# Tuning a minibinder against a Devosia ParB/Sulfiredoxin domain protein

The target was a ParB/Sulfiredoxin domain-containing protein from Devosia, possibly just one domain of it.

Target sequence: MIELPPAIEEYWYAFDWNVEALWALDLPSEAFPIDKLLWHLDVPLWELDGHRYALTPRQVLRSPYRYDKEYRRVRAASLVFPIEITRLKGRWLILDGVHRMTRAHEDGHEEIFVRKVPRKLIR

Starting 68-residue minibinder: NKEELEKKLEEAMEKFEEYDEIFKEAKKEGNTEKAKEAAKEASKLRIAMYKYAKELGYKNYSDYLDFF

The target's site centred on a hydrophobic loop, Leu79 to Pro82, together with Trp23 on a helix and Phe113 on a strand. Its polar residues included Ser78, Glu20, Glu84, Arg73, Arg100 and Arg115. The binder met it with three helices and a terminal loop.

Every structure and binding outcome here was computed with a model, not measured. Mutated positions always belong to the binder, and their contact partners to the target.

## 1. A39M/S43R/R46Q

On helix 2, Ala39 touched Val80, and Ser43 grazed Phe81 and Pro82. Arg46 lay against Trp23 and Phe81 and paired with Glu84, close to the like-charged Arg100. The model predicted that these mutations made a far tighter binder than the start.

Met39 reached Val80, Pro82 and Phe113. Arg43 took over the Glu84 salt bridge, met Trp23 and Pro82, and hydrogen-bonded to the Pro82 backbone, though Arg100 and Arg115 were near. Gln46 kept both aromatic contacts. Fuller packing and a better-placed charge plausibly shared the credit, and this became the best design so far.

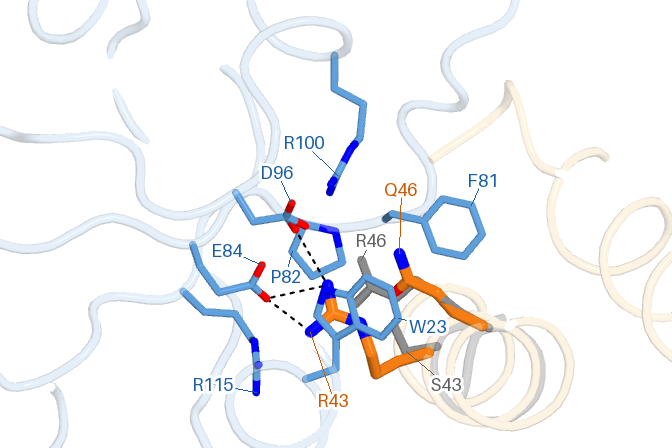
R46Q and S43R near target Trp23, Phe81, Glu84 and Arg100, with old side chains gray, new ones orange and target residues blue. Throughout, dashed lines are the polar contacts of just the one model drawn; the text goes by what most predictions agree on, which may be fewer bonds.

## 2. K36E/Y50R

Also on helix 2, Lys36 hydrogen-bonded to the Ser29 backbone, while Tyr50 covered Val19, Glu20 and Trp23. Taken as a pair, the mutations were predicted to disfavor binding strongly.

Glu36 found no lasting partner, and Arg50 formed a salt bridge with Glu20 but left Val19 and Trp23. The binder shifted, and its Arg43 lost Pro82. A new charge pair apparently could not repay those losses.

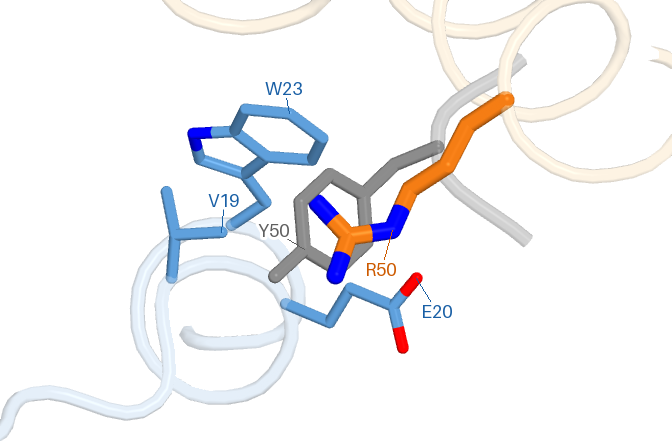
Y50R beside target Val19, Glu20 and Trp23.

## 3. F16N/F68V

Phe16 on helix 1 rested on Ser78, Val80 and Phe81, and the terminal Phe68 on Trp23 and Phe81. The short version for F16N/F68V: worse predicted binding.

Asn16 retained only Phe81, and Val68 had no stable contact. The smaller side chains probably left the hydrophobic patch less well covered.

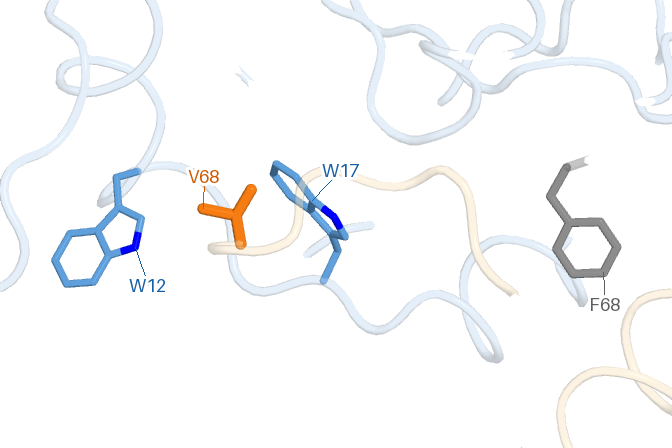
F68V with target Trp12 and Trp17, the old binder overlaid on the new pose.

## 4. R43K/Q46A/F68L

Arg43 engaged Trp23, Pro82 and Glu84, while Gln46 and Phe68 both touched Trp23 and Phe81. These mutations were predicted to make the binder far looser than the best design so far.

The model could not place this variant reliably, leaving its contacts unknown. Lysine keeps arginine's charge but not its flat hydrogen-bonding group, and the other two mutations remove bulk, so any of them could have mattered.

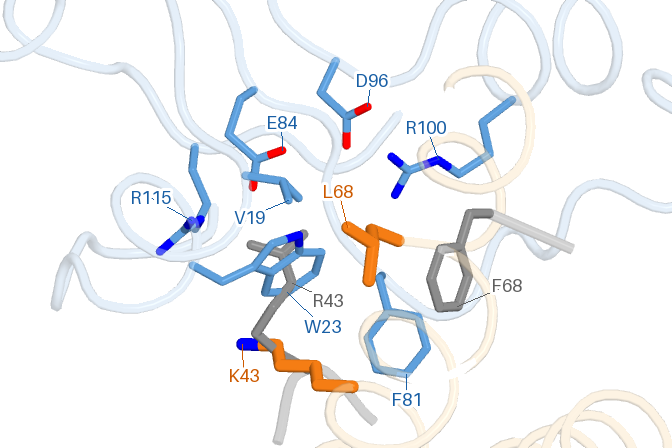
R43K and F68L with target Trp23, Phe81, Glu84 and Arg100.

## 5. F16M/R43W/F68M

Phe16 and Phe68 both leaned on Phe81, and Arg43 supplied the salt bridge to Glu84. Taken together, the mutations appeared in the model to disfavor binding heavily.

No dependable arrangement emerged. Tryptophan cannot form that salt bridge, and flexible methionines may have been poor substitutes for the two rings.

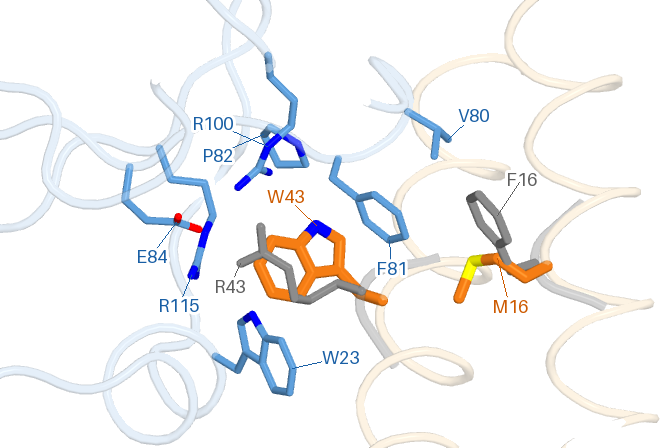
R43W and F16M with target Trp23, Val80, Phe81 and Glu84.

## 6. F23I/R43E/F67L

Phe23 on helix 1 sat against Leu79, Val80 and Phe113, and Arg43 paired with Glu84. In the terminal loop, Phe67 touched Phe81 and made a backbone-to-backbone hydrogen bond with Ser78. In short, binding was expected to be far worse.

The binder's position was uncertain. Repulsion between Glu43 and target Glu84 was a reasonable suspect, though two rings were removed as well.

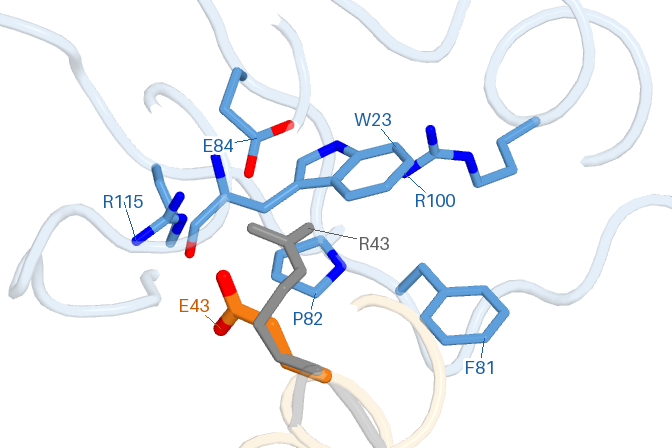
R43E overlaid on the earlier pose, near target Trp23, Pro82 and Glu84.

## 7. F67D/F68Y

Both terminal phenylalanines contacted Phe81, with Phe67 also bonding to Ser78 and Phe68 touching Trp23. Relative to the best design so far, F67D/F68Y gave a far looser binder in the prediction.

Asp67 only skimmed Arg73, Ala77 and His99, and Tyr68 held nothing steadily. Elsewhere, binder Phe16 lost Ser78, and Arg43 its packing against Pro82. A more polar tail probably suited the hydrophobic surface poorly.

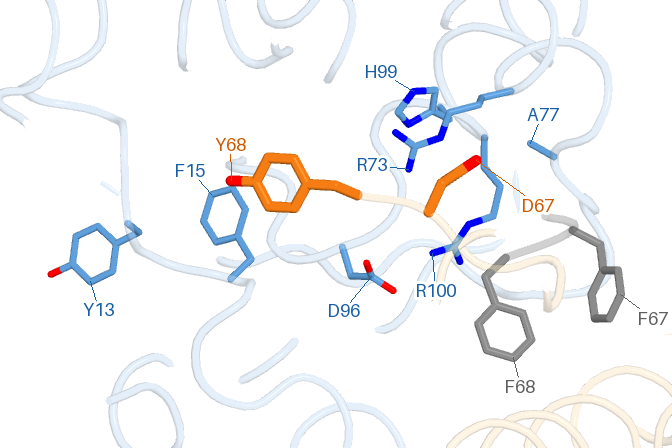
F68Y and F67D with target Arg73, Ala77 and His99, the old binder overlaid on the new pose.

## 8. F23K/Q46F

Phe23 occupied the patch of Leu79, Val80 and Phe113, while Gln46 adjoined Trp23 and Phe81. As a pair, these mutations were computed to work strongly against binding.

The model settled on no clear complex. Lysine may have brought charge into a nonpolar patch, or phenylalanine may have crowded the target's rings.

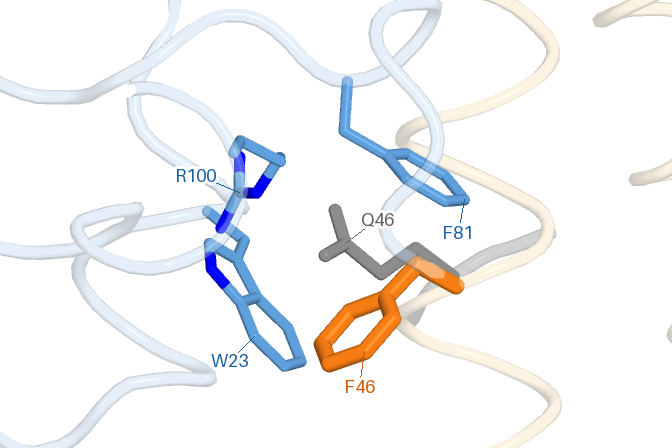
Q46F overlaid on the earlier pose, beside target Trp23, Phe81 and Arg100.

## 9. Y19Q/D20E

On helix 1, Tyr19 only brushed Val80, and Asp20 hydrogen-bonded to Ser78. The short version for Y19Q/D20E: far worse predicted binding.

There was no trustworthy placement, and the modest original contacts did not explain so large a loss.

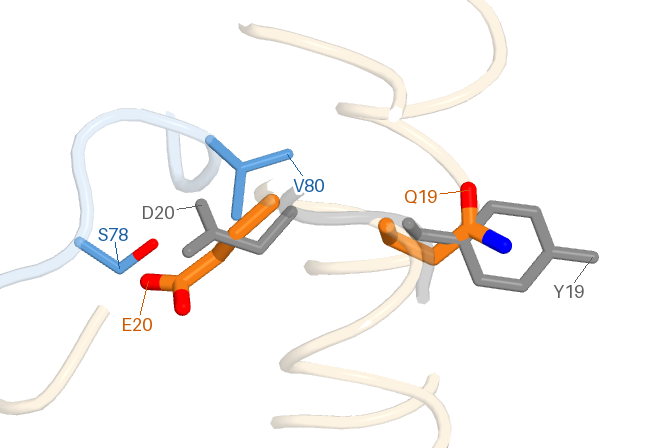
D20E and Y19Q overlaid on the earlier pose, with target Ser78 and Val80.

## 10. M39Q/R43Q

Met39 spanned Val80, Pro82 and Phe113, a helical turn from where Arg43 held Trp23, Pro82 and Glu84. The two glutamines likely made a looser binder, according to the model.

Gln39 kept its packing and added hydrogen bonds to Ser29 and the Val80 backbone, and binder Asp20 gained contact with Val80. Gln43, however, hardly reached its neighbors, which suggested that the loss arose at position 43.

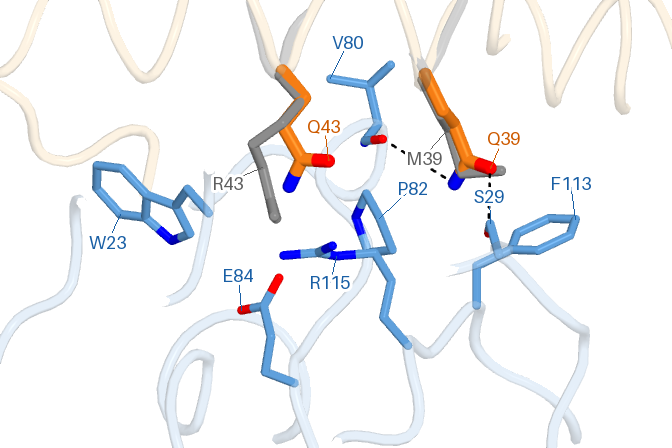
M39Q and R43Q among target Ser29, Val80, Pro82, Glu84 and Phe113.

## 11. K36Y/F67M

Lys36 bonded to the Ser29 backbone, and Phe67 engaged Ser78 and Phe81. Taken together, the mutations appeared binding-neutral in the model.

Tyr36 lay against Ser29 and Phe113, Met67 preserved both of the old contacts, and binder Asp66 gained a salt bridge with Arg72. Methionine seemed an adequate hydrophobic substitute here, but neither mutation was carried forward.

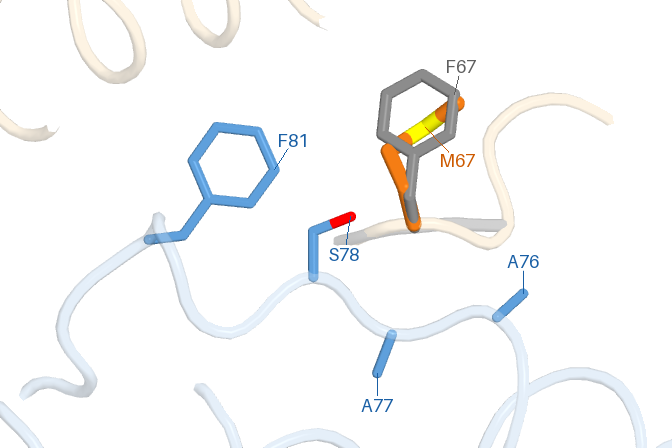
F67M near target Ala76, Ala77, Ser78 and Phe81.

## 12. Y19H/F23A/R43N

Tyr19 grazed Val80, Phe23 covered Leu79, Val80 and Phe113, and Arg43 reached Pro82 and Glu84. In brief, the prediction was for far worse binding.

The variant could not be docked with confidence. Alanine presumably gave up most of the ring's packing, while short, neutral asparagine could not replace the salt bridge.

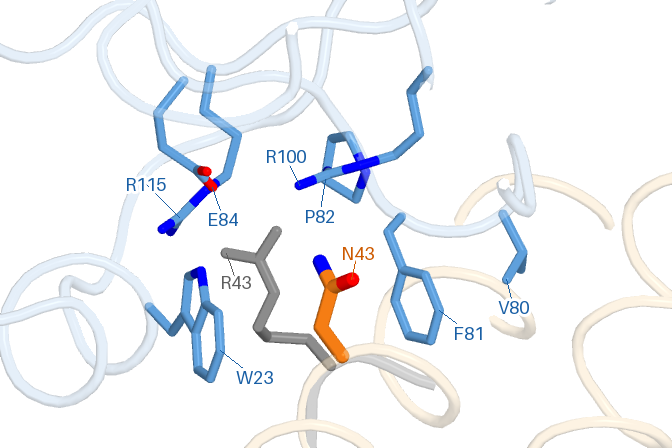
R43N overlaid on the earlier pose, near target Trp23, Pro82 and Glu84.

## 13. M39L/Y50K

Met39 touched Val80, Pro82 and Phe113, and further along helix 2, Tyr50 touched Val19, Glu20 and Trp23. M39L/Y50K was expected to leave the binder far looser than the best design so far.

Its binding geometry was unresolved. As in variant 2, trading the tyrosine ring for a positive charge may have cost packing, though branched leucine might also have fitted poorly.

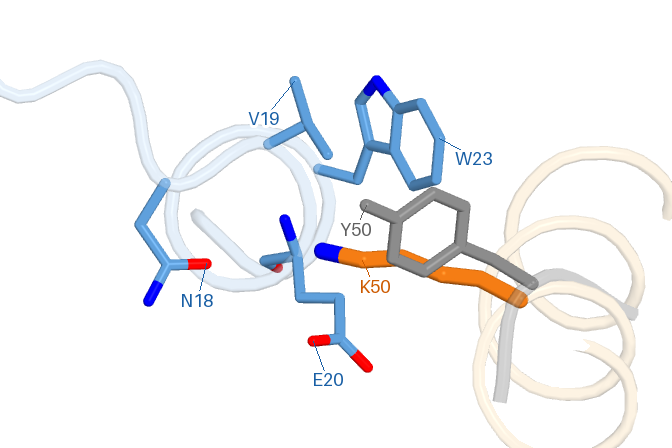
Y50K overlaid on the earlier pose, beside target Val19, Glu20 and Trp23.

## 14. D66P/F67I

Asp66 on helix 3 lightly touched Arg73, Ala76 and Ala77, while Phe67 held Ser78 and Phe81. Together, these mutations were predicted to disfavor binding.

The binder moved and lost the backbone bond to Ser78. Pro66 merely brushed Leu95, Asp96 and Val98, as Ile67 did Trp12 and Tyr53. Proline restricts the backbone and lacks an amide hydrogen, so it may have redirected the tail.

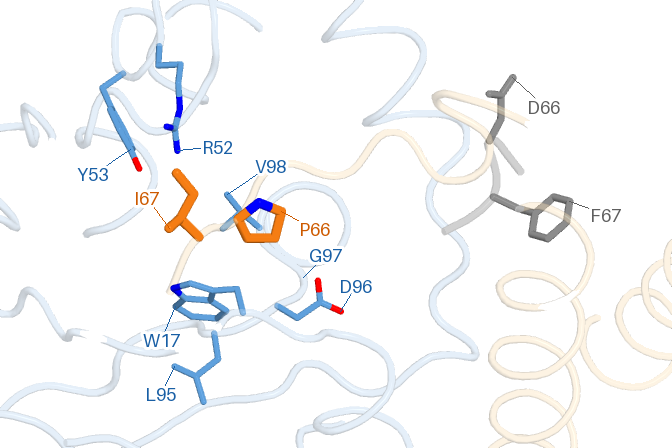
F67I and D66P with target Tyr53, Leu95, Asp96 and Val98, the old binder overlaid on the new pose.

## 15. F16Y/F67I

Phe16 lay on Ser78, Val80 and Phe81, and Phe67 shared Ser78 and Phe81. The short version for F16Y/F67I: better predicted binding.

Tyr16 kept the packing and added a hydrogen bond to Ser78, while Ile67 preserved the backbone bond and the Phe81 contact. Binder Arg43 gained a hydrogen bond to the Trp23 backbone, and Asp66 settled against Arg73. The new hydroxyl plausibly helped, although neither mutation was tested alone. Isoleucine's fit here also pointed toward proline as the trouble in variant 14. This became the best design so far.

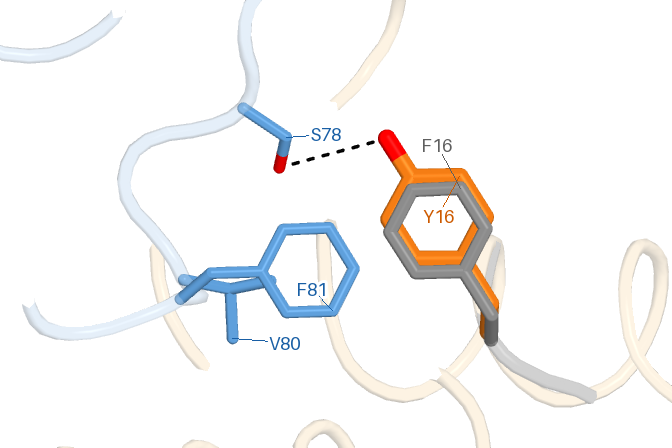
F16Y beside target Ser78, Val80 and Phe81.

## 16. F23L/K27E/R43E

Phe23 covered Leu79, Val80 and Phe113, and Lys27, a turn along helix 1, also touched Phe113. Arg43 bonded to Trp23, Pro82 and Glu84. These mutations were predicted to make a far looser binder than the best design so far.

No reliable complex resulted. As in variant 6, Glu43 may have repelled target Glu84, with weaker packing around Phe113 another possibility.

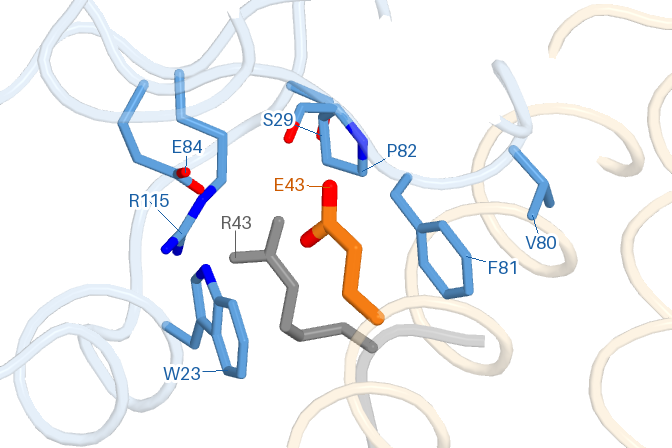
R43E overlaid on the earlier pose, with target Trp23, Pro82, Glu84 and Arg115.

## 17. F23Y/D66E

Phe23 rested on Leu79, Val80 and Phe113, and Asp66 formed a salt bridge with Arg73. Taken as a pair, the mutations appeared to leave predicted binding about the same.

Tyr23 kept the same partners, while Glu66 still touched Arg73 but paired with Arg72. Similar chemistry seemed to do similar work, and neither mutation was kept.

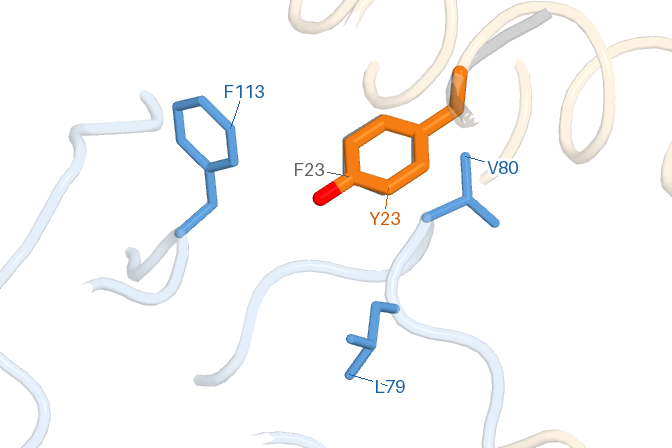
F23Y against target Leu79, Val80 and Phe113.

## What this target wants from a binder

The best design overall was variant 15, carrying F16Y/A39M/S43R/R46Q/F67I. It had a confidently modelled interface and was predicted to bind far better than the start.

Final sequence: NKEELEKKLEEAMEKYEEYDEIFKEAKKEGNTEKAKEAMKEARKLQIAMYKYAKELGYKNYSDYLDIF

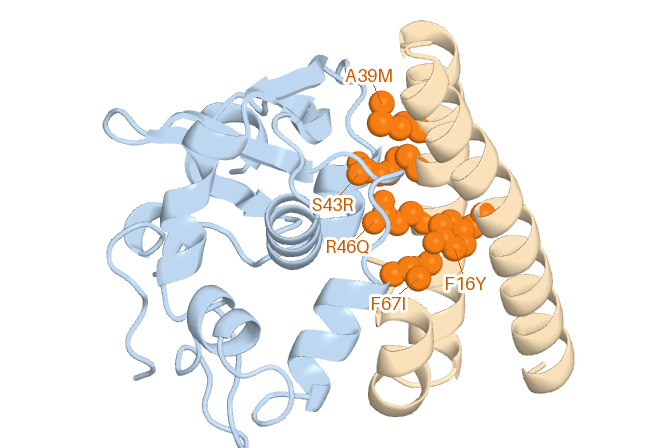
The final complex, with the target pale blue, the binder pale orange and side chains that differ from the start as orange spheres.

The predictions favored broad hydrophobic coverage of the target's Leu79 to Pro82 loop, Trp23 and Phe113. On the binder, that meant aromatic rings at 16, 23, 50 and 68, methionine at 39 and glutamine at 46. Position 67 accommodated phenylalanine, methionine or isoleucine when its backbone bond to target Ser78 survived.

Around that core, they favored well-placed polar groups: binder Tyr16 and Asp20 bonding to target Ser78, and binder Arg43 reaching both Glu84 and the target backbone. Every variant that replaced Arg43 fared worse, even with lysine. Position 36 tolerated tyrosine, and 66 either acidic residue.

The predictions argued against shrinking the rings at 16, 23 and 68, placing positive charge at 23 or 50, or placing negative charge at 43 or 67. They also disfavored proline at 66 and changing Tyr19 and Asp20 together. Because mutations always came in groups, each single-position preference remains an inference.